Biochemist: The target is a response regulator from Campylobacterota, possibly just one domain of it. The site mixes greasy side chains with charged ones, across helices and loops. How does a small protein cover the greasy parts while satisfying the polar groups around them?

Target: MKKIAIIDDETSILDILERFLSRKNLFDIHTFENPLTALDSIQKNNYDLILCDIMMPQMNGIELVKKIREIKPTQKIIMITAFSTEDKMIECDGIGVDDYLTKPFISMRDVENKVLDAINL

Starting minibinder, 68 residues: MLTLEEAGELFVEERGFDVLDSHFDDDGVAIVRARSRDNPNLLATLYAFDDGDAVVVFSDVEYEELLQ

Modelled complex:
Amino acid sequence: MKKIAIIDDETSILDILERFLSRKNLFDIHTFENPLTALDSIQKNNYDLILCDIMMPQMNGIELVKKIREIKPTQKIIMITAFSTEDKMIECDGIGVDDYLTKPFISMRDVENKVLDAINL
Amino acid sequence: MLTLEEAGELFVEERGFDVLDSHFDDDGVAIVRARSRDNPNLLATLYAFDDGDAVVVFSDVEYEELLQ
Repeated sequence: MKKIAIIDDETSILDILERFLSRKNLFDIHTFENPLTALDSIQKNNYDLILCDIMMPQMNGIELVKKIREIKPTQKIIMITAFSTEDKMIECDGIGVDDYLTKPFISMRDVENKVLDAINL
Repeated sequence: MLTLEEAGELFVEERGFDVLDSHFDDDGVAIVRARSRDNPNLLATLYAFDDGDAVVVFSDVEYEELLQ
């Protein structure tokens, strides 16, 4: 079973993503409200994919991805964003993520497909 | 008999929100977007599932308007 970490300080986002991705029993899902707790887990575990929110008050997601890359250089990462223009900013910053998910989530199938594509590639 | 979508619309209306749009996702969730009547900058997205569970996510109108 593929292991997924989801990192977002909004618990309702964690709840909806876990609900969307748990339907088919394909994934072992671990959620984190706190990016520092997530980093500790990432050092001790191997996740097949990380979903990471950009706008978090303790540590923004760009900074978090940079730290993840220091410990897991090839980690597959999808960024969660509320703005499509933030995707371009991330690319300009050169962190190199695998895909983006834009809030609000309006299609369960689209979320699932993006996750499956990132894991299988 | 109410559809899941209609039930979700009533749920937000009873709580002081006006429905902006709604749809039923093929995978068994009604997704309702709404705006608070008392705070016009407050938006809600309701995810209503056919097992009776629901999740609500709030957002700021000014924030979403920047995406248009």

Structural biologist: All the structures and outcomes here are computed by prediction, and none is measured. Initially, the binder's Y47 and F49 rest against the target's I16 and F20, and its H23, D25 and Y47 hydrogen-bond to the target's backbone at I106, M108 and F105, respectively. Binder aspartates pair with the target's R19, R23 and R109, while the second helix covers the target's F83.

Biochemist: Relative to that start, is the candidate with D27W, I31H, V55Y and L66F a tighter or a looser binder?

Structural biologist: Looser, by prediction. The binder's loop residue D27 gives up the charge that pairs with the target's R23 and R109, and strand residues that touch the target's I106 and I16 become aromatic. No reliable pose emerges, so the cause is unclear.

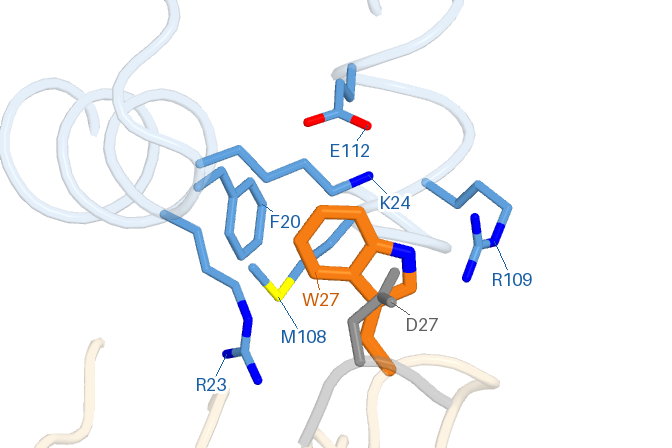
D27W near the target's R23, M108 and R109, with the old side chain gray, the new one orange and target residues blue. Each close-up shows one of several predicted models, with close polar atoms joined by dashes; the description keeps to bonds found in a majority of the models.

Biochemist: Do H23N, D27P and F58Y tend to improve or spoil binding?

Structural biologist: They are predicted to improve it, and this becomes the running best. On the binder's first strand, N23 keeps the hydrogen bond to the target's I106 backbone. P27 loses the salt bridges, but its backbone bonds to the target's R23, and neighbouring D26 now bonds to the target's M108 and R109 backbone. Proline may stiffen the loop usefully, though no mutation is isolated. Y58 makes no lasting contact.

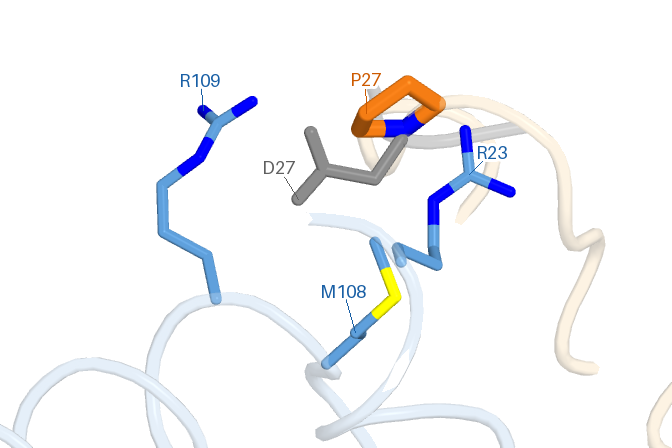
D27P beside the target's R23, M108 and R109.

Biochemist: Comment on whether P27A, T45P and D51Y favour or disfavour binding.

Structural biologist: They strongly disfavour it in the prediction, leaving no trustworthy pose. The binder's loop residue D51 can no longer form its salt bridge with the target's R19. Proline also removes a backbone NH from the third strand, where T45 meets the target's P104, while alanine may loosen the loop at 27.

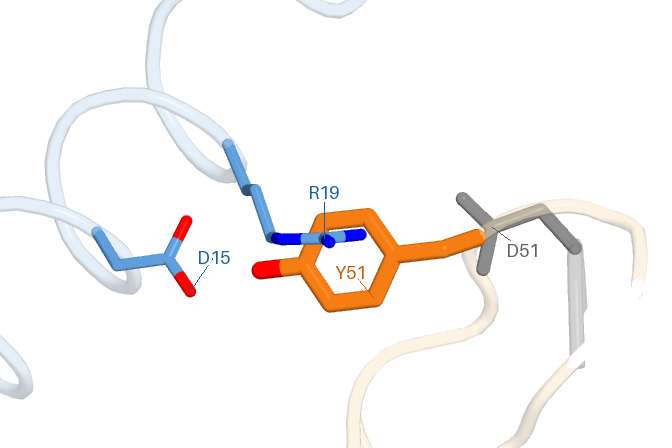
D51Y near the target's D15 and R19, with the variant laid onto the earlier design's pose.

Biochemist: Is the D26V, R33V, L46A and A54V candidate tighter or looser?

Structural biologist: Tighter, as modelled, so all four carry forward. In the binder's loop, V26 trades backbone hydrogen bonds for packing against the target's F20, M108 and R109. The pose shifts, and the binder's D25 picks up bonds to the target's S107 and M108. A greasy residue beside a polar one plausibly suits this mixed patch. V33 only grazes the target's I106, and positions 46 and 54 make no lasting contact.

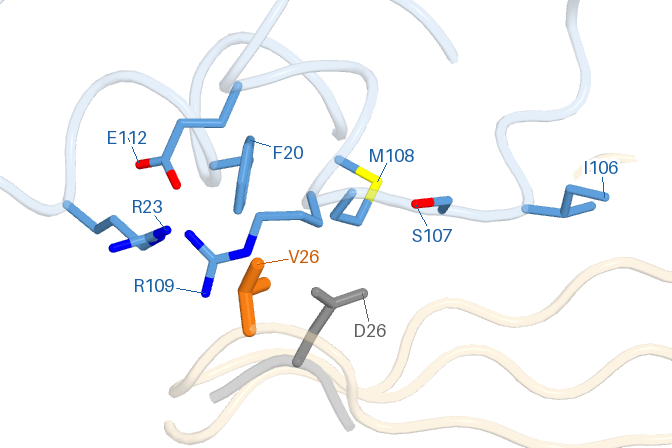
D26V among the target's F20, M108 and R109.

Biochemist: Would D25E, V26Y, I31M and T45W improve or spoil binding?

Structural biologist: They are expected to spoil it. The binder's Y26 adds hydrogen bonds to the target's K24 and E112, and W45 reaches the target's I106. But E25 retains only a backbone bond to the target's R109, and M31, on the second strand, loses most of isoleucine's packing. The gains apparently fail to offset the losses.

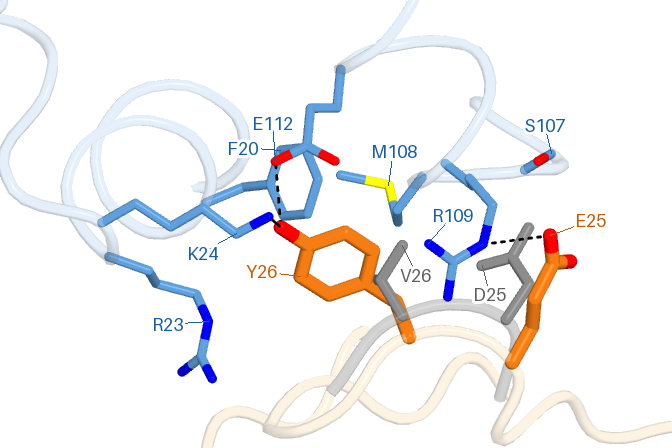
V26Y and D25E near the target's F20, K24, R109 and E112.

Biochemist: Do Y47F, F49L and D51S favour or disfavour binding?

Structural biologist: They disfavour predicted binding heavily, and no dependable pose remains. Phenylalanine lacks the hydroxyl with which the binder's Y47 can bond to the target's F105 backbone. Leucine offers the target's I16 and R19 less surface, and serine has no charge for that arginine. Any of these could matter.

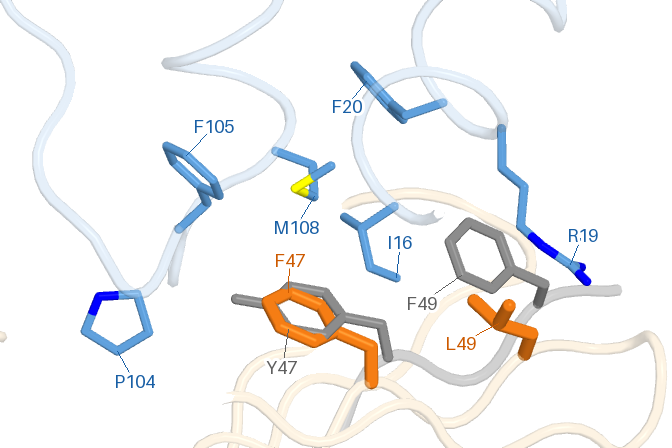
Y47F and F49L facing the target's I16, R19, F20 and F105.

Biochemist: Against the running best, are P27Q, E65V and L66V tighter or looser?

Structural biologist: Much looser, the prediction says. The binder's Q27 touches the target's R23 and M108, but in the second helix V66 barely reaches the target's F83, whereas leucine covers F83, P104 and I106. V65 makes no lasting contact, and the binder's N23 loses its bond to the target's backbone. Valine may be too short at 66.

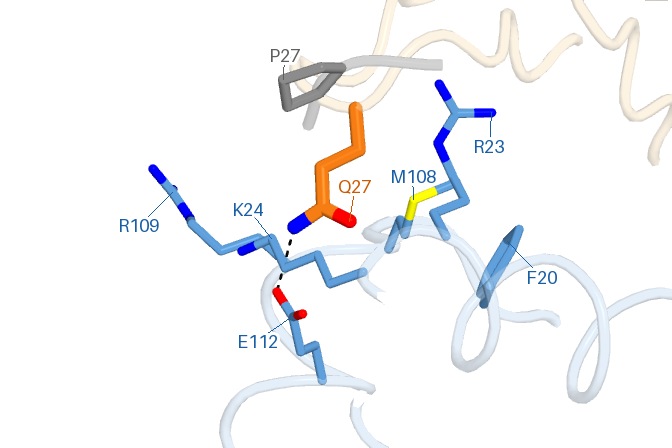
P27Q near the target's R23, M108 and R109.

Biochemist: Do F49D, V56T, L66M and L67I tend to improve or spoil binding?

Structural biologist: They spoil it badly in the model, which finds no convincing pose. Aspartate at binder position 49 might seem to suit the target's R19, but it removes a ring that also covers the target's I16. L66 is altered too, so the blame cannot be assigned. Positions 56 and 67 are peripheral beforehand.

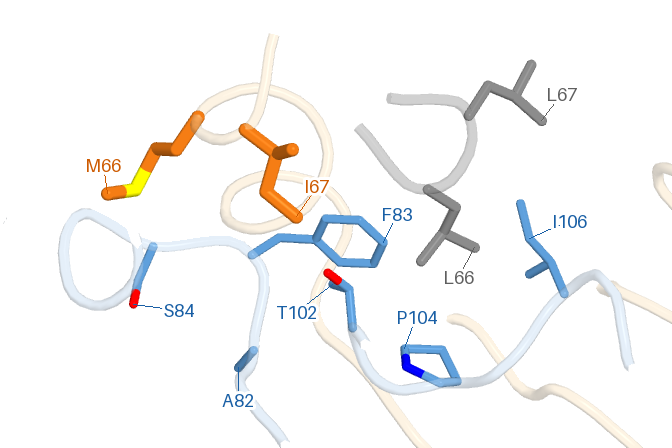
L66M and L67I near the target's F83, P104 and I106, with the variant laid onto the earlier design's pose.

Biochemist: Comment on whether I31L, L66H and L67R favour or disfavour binding.

Structural biologist: They are computed to disfavour it. The binder's L31 keeps the target's I106 and M108 but loses S107, and H66 keeps only the target's F83. R67 gains packing against the target's I106, and other helix residues reach F83, yet these seem poor substitutes for leucine's fit at 66.

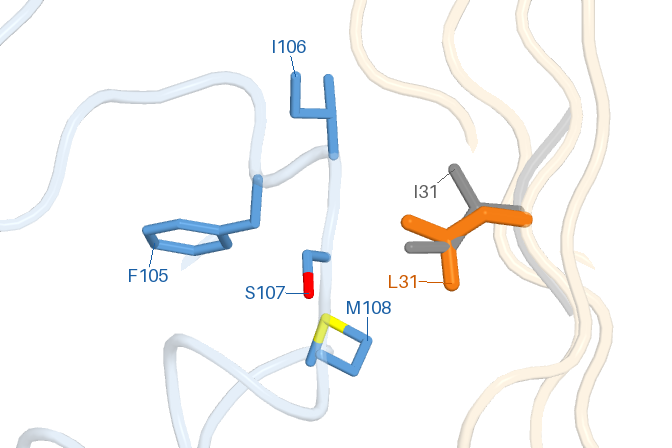
I31L beside the target's I106, S107 and M108.

Biochemist: Is the candidate with N23L, D25Y, V55K and L66V tighter or looser?

Structural biologist: Far looser, by prediction. On the binder's fourth strand, K55 gains a salt bridge to the target's D15. However, L23 and Y25 lose the hydrogen bonds to the target's loop around I106, and V66 touches only the target's P104. Leaving that backbone without partners probably costs more than the charge pair returns.

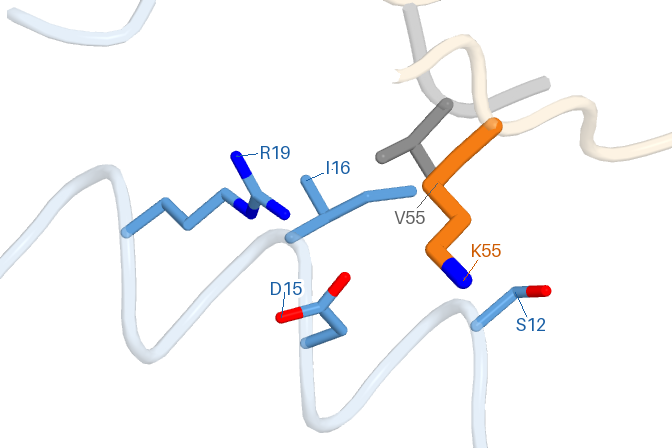
V55K near the target's S12, D15, I16 and R19.

Biochemist: Would N23W, D53W, S59M and Q68I improve or spoil binding?

Structural biologist: They are expected to spoil it severely. The binder's W23 and W53 still touch the target's I106 and R19, respectively, but lose the hydrogen bond and the salt bridge. M59 gains packing against the target's P104, while I68 makes no lasting contact. Bulk apparently does not compensate here.

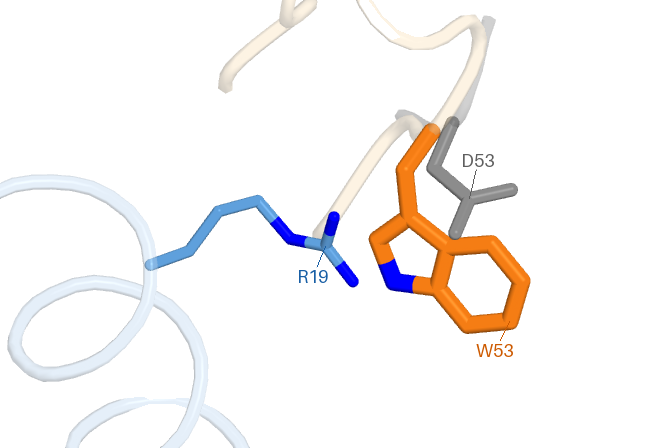
D53W beside the target's R19.

Biochemist: Do F49L, D51N, E65D and L67V favour or disfavour binding?

Structural biologist: They strongly disfavour it in the model. The binder's L49 loses the target's I16, and N51, similar in shape to aspartate but neutral, loses the salt bridge to the target's R19. D65 gains contact with the target's F83, while V67 makes none. These modest mutations seem to weaken the grip around the arginine.

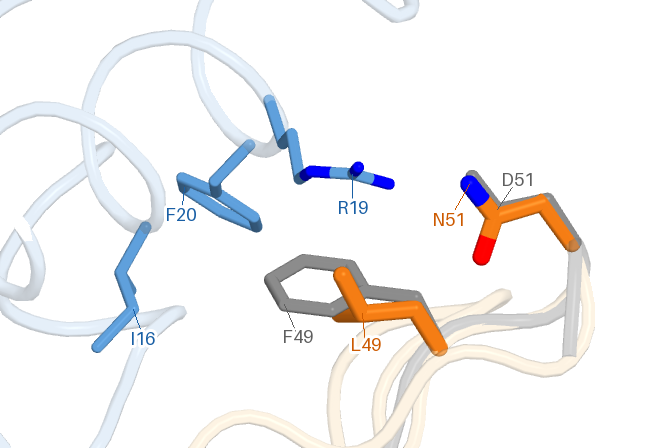
F49L and D51N near the target's I16, R19 and F20.

Biochemist: Tighter or looser with D25W, V26M, F49G and E65Y?

Structural biologist: The prediction is much looser, with no credible pose. Glycine removes the binder's ring from the target's I16 and R19, and tryptophan replaces a compact hydrogen-bond acceptor next to the target's S107. Both are plausible causes, but neither is isolated.

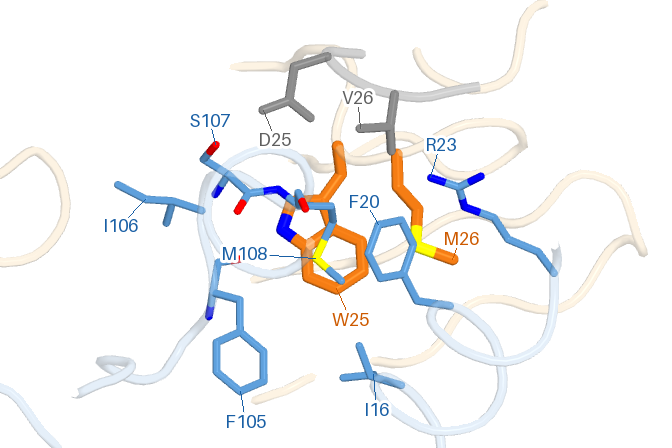
D25W and V26M near the target's F20, S107 and M108, with the variant laid onto the earlier design's pose.

Biochemist: Do I31V, V55L and V56Y tend to improve or spoil binding?

Structural biologist: They improve predicted binding and enter the running best. The binder's L55 leaves the target's S12 and spans D15, I16 and R19, while F49 regains the target's F20. V31 keeps only the target's I106, Y56 just brushes the target's S12, and D25 loses its bonds to the target's S107 and M108. Better coverage of the target's helix may explain the net gain.

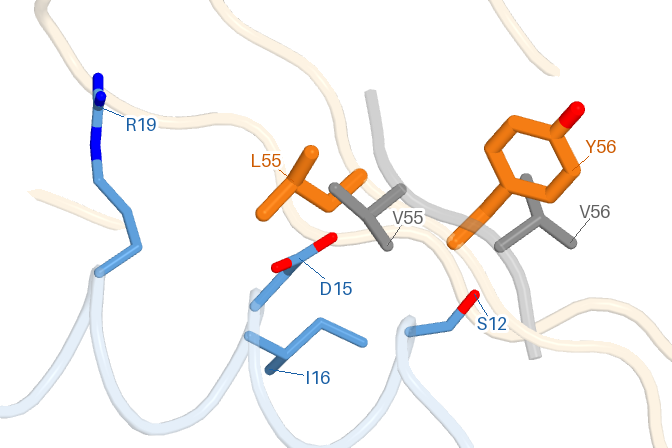
V55L and V56Y near the target's S12, D15, I16 and R19.

Biochemist: Comment on whether A7R, D53V and D60A favour or disfavour binding.

Structural biologist: They do neither appreciably in the prediction, so they are not kept. Binder positions 7 and 60 make no lasting contact either way. V53 loses the salt bridge to the target's R19, while V54 gains the target's S12 and D15 and L55 loses some packing. That bridge appears dispensable, at least in this combination.

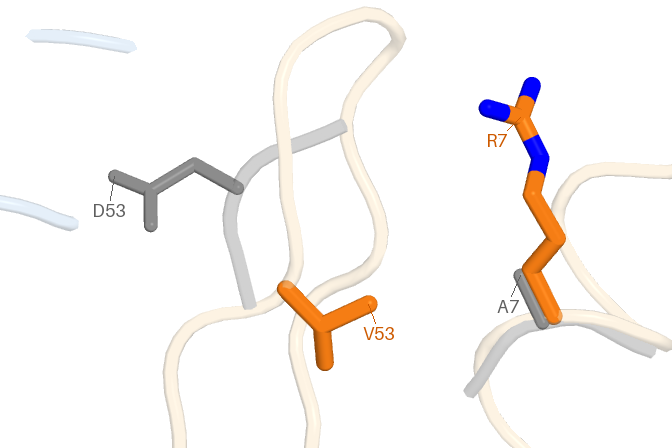
D53V and A7R, with the old binder laid onto the new pose and no target residue close enough to be drawn.

Biochemist: Is the D21A, S22V and T45A candidate tighter or looser?

Structural biologist: Much looser, as computed. Binder positions 21 and 22 make no lasting contact, and A45 still touches the target's P104, so the direct contacts don't explain it. The effect may be indirect, since the binder's N23 and P27 lose their hydrogen bonds and L66 loses the target's F83.

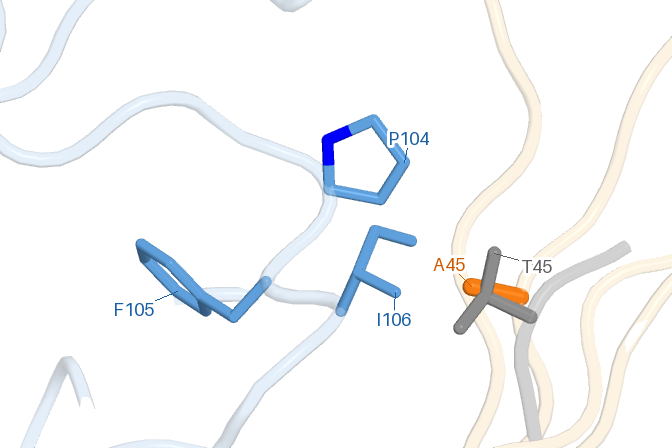
T45A beside the target's P104, F105 and I106.

Biochemist: Would F24D, D38A and L66R improve or spoil binding?

Structural biologist: They are predicted to spoil it. The binder's R66 keeps the target's F83 but loses P104 and I106, nonpolar surfaces that probably suit leucine better. Loop positions 24 and 38 make no lasting contact, although they could affect the binder's fold.

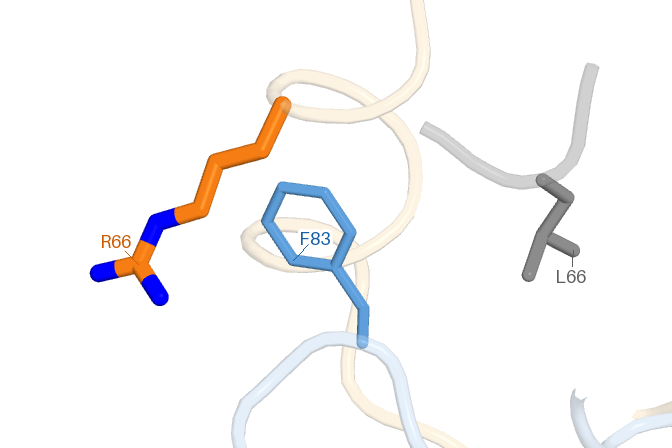
L66R near the target's F83, with the old binder laid onto the new pose.

Biochemist: Do D53E, L55A and S59E favour or disfavour binding?

Structural biologist: They sharply disfavour it in the model. The binder's A55 touches only the target's I16, E53 loses the salt bridge to the target's R19, and E59 merely skims the target near P104. Since D53V loses that bridge without evident cost, the shortened side chain at 55, or the loss of N23's hydrogen bond, seems a likelier cause.

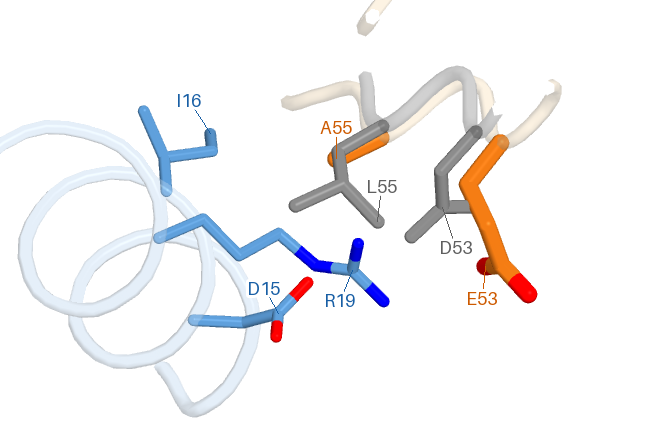
L55A and D53E near the target's D15, I16 and R19.

Biochemist: Relative to the running best, are V31I, V57P and L66R tighter or looser?

Structural biologist: Far looser, by prediction. The binder's I31 regains the target's M108, and P57 touches the target's I16, but R66 makes no lasting contact and F49 loses the target's F20. Proline may distort the fourth strand, compounding the loss of leucine.

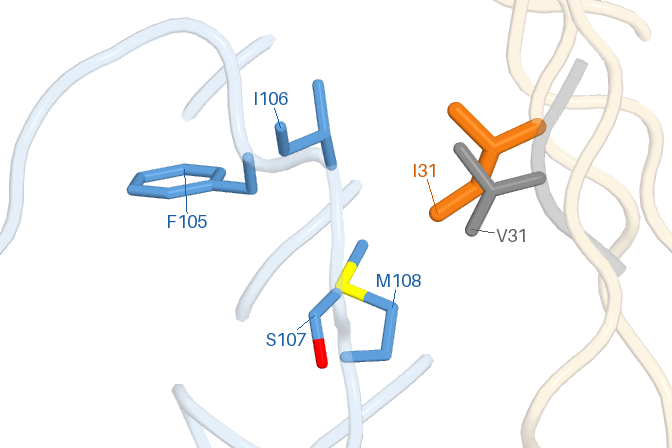
V31I beside the target's I106, S107 and M108.

Biochemist: Which design comes out best overall?

Structural biologist: The one carrying H23N, D26V, D27P, I31V, R33V, L46A, A54V, V55L, V56Y and F58Y. Its modelled interface is confident, and it is predicted to bind far better than the start.

Final design: MLTLEEAGELFVEERGFDVLDSNFDVPGVAVVVARSRDNPNLLATAYAFDDGDVLYVYSDVEYEELLQ

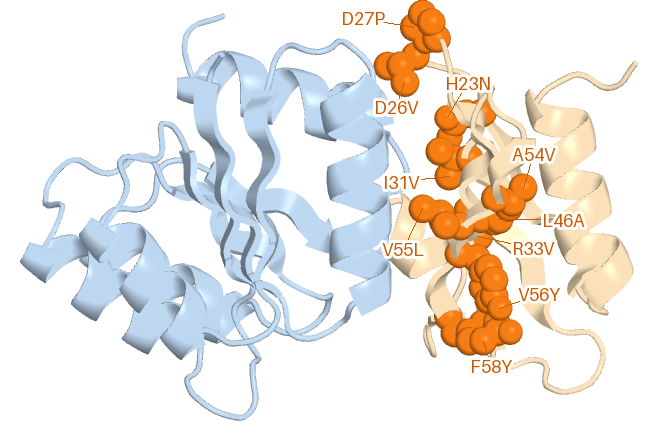
The whole final complex, with the target pale blue, the binder pale orange and side chains that differ from the start as orange spheres.

Biochemist: So what does this target want from a binder?

Structural biologist: The predictions favour polar partners for its loop backbone, surrounded by well-fitted nonpolar side chains, though mutations always come in groups and each position's role is inferred. On the binder, asparagine at 23 and tyrosine at 47 bond to the target's I106 and F105 backbone. A compact loop of D25, V26 and P27 meets the target's F20, R23, M108 and R109, supported by valines at 29 and 31. The target's helix around I16 and R19 suits an aromatic ring at binder position 49, leucine at 55 and aspartate at 51, while the charge at 53 looks less essential. The binder's L66 spans the target's F83, P104 and I106, with T45 also on P104.

The predictions argue against bulky residues at binder positions 23 and 25, shrinking 49, neutralising 51, replacing leucine at 66 and putting proline in the strands. They also give little reward for a new contact that comes at the expense of established hydrogen bonds and packing.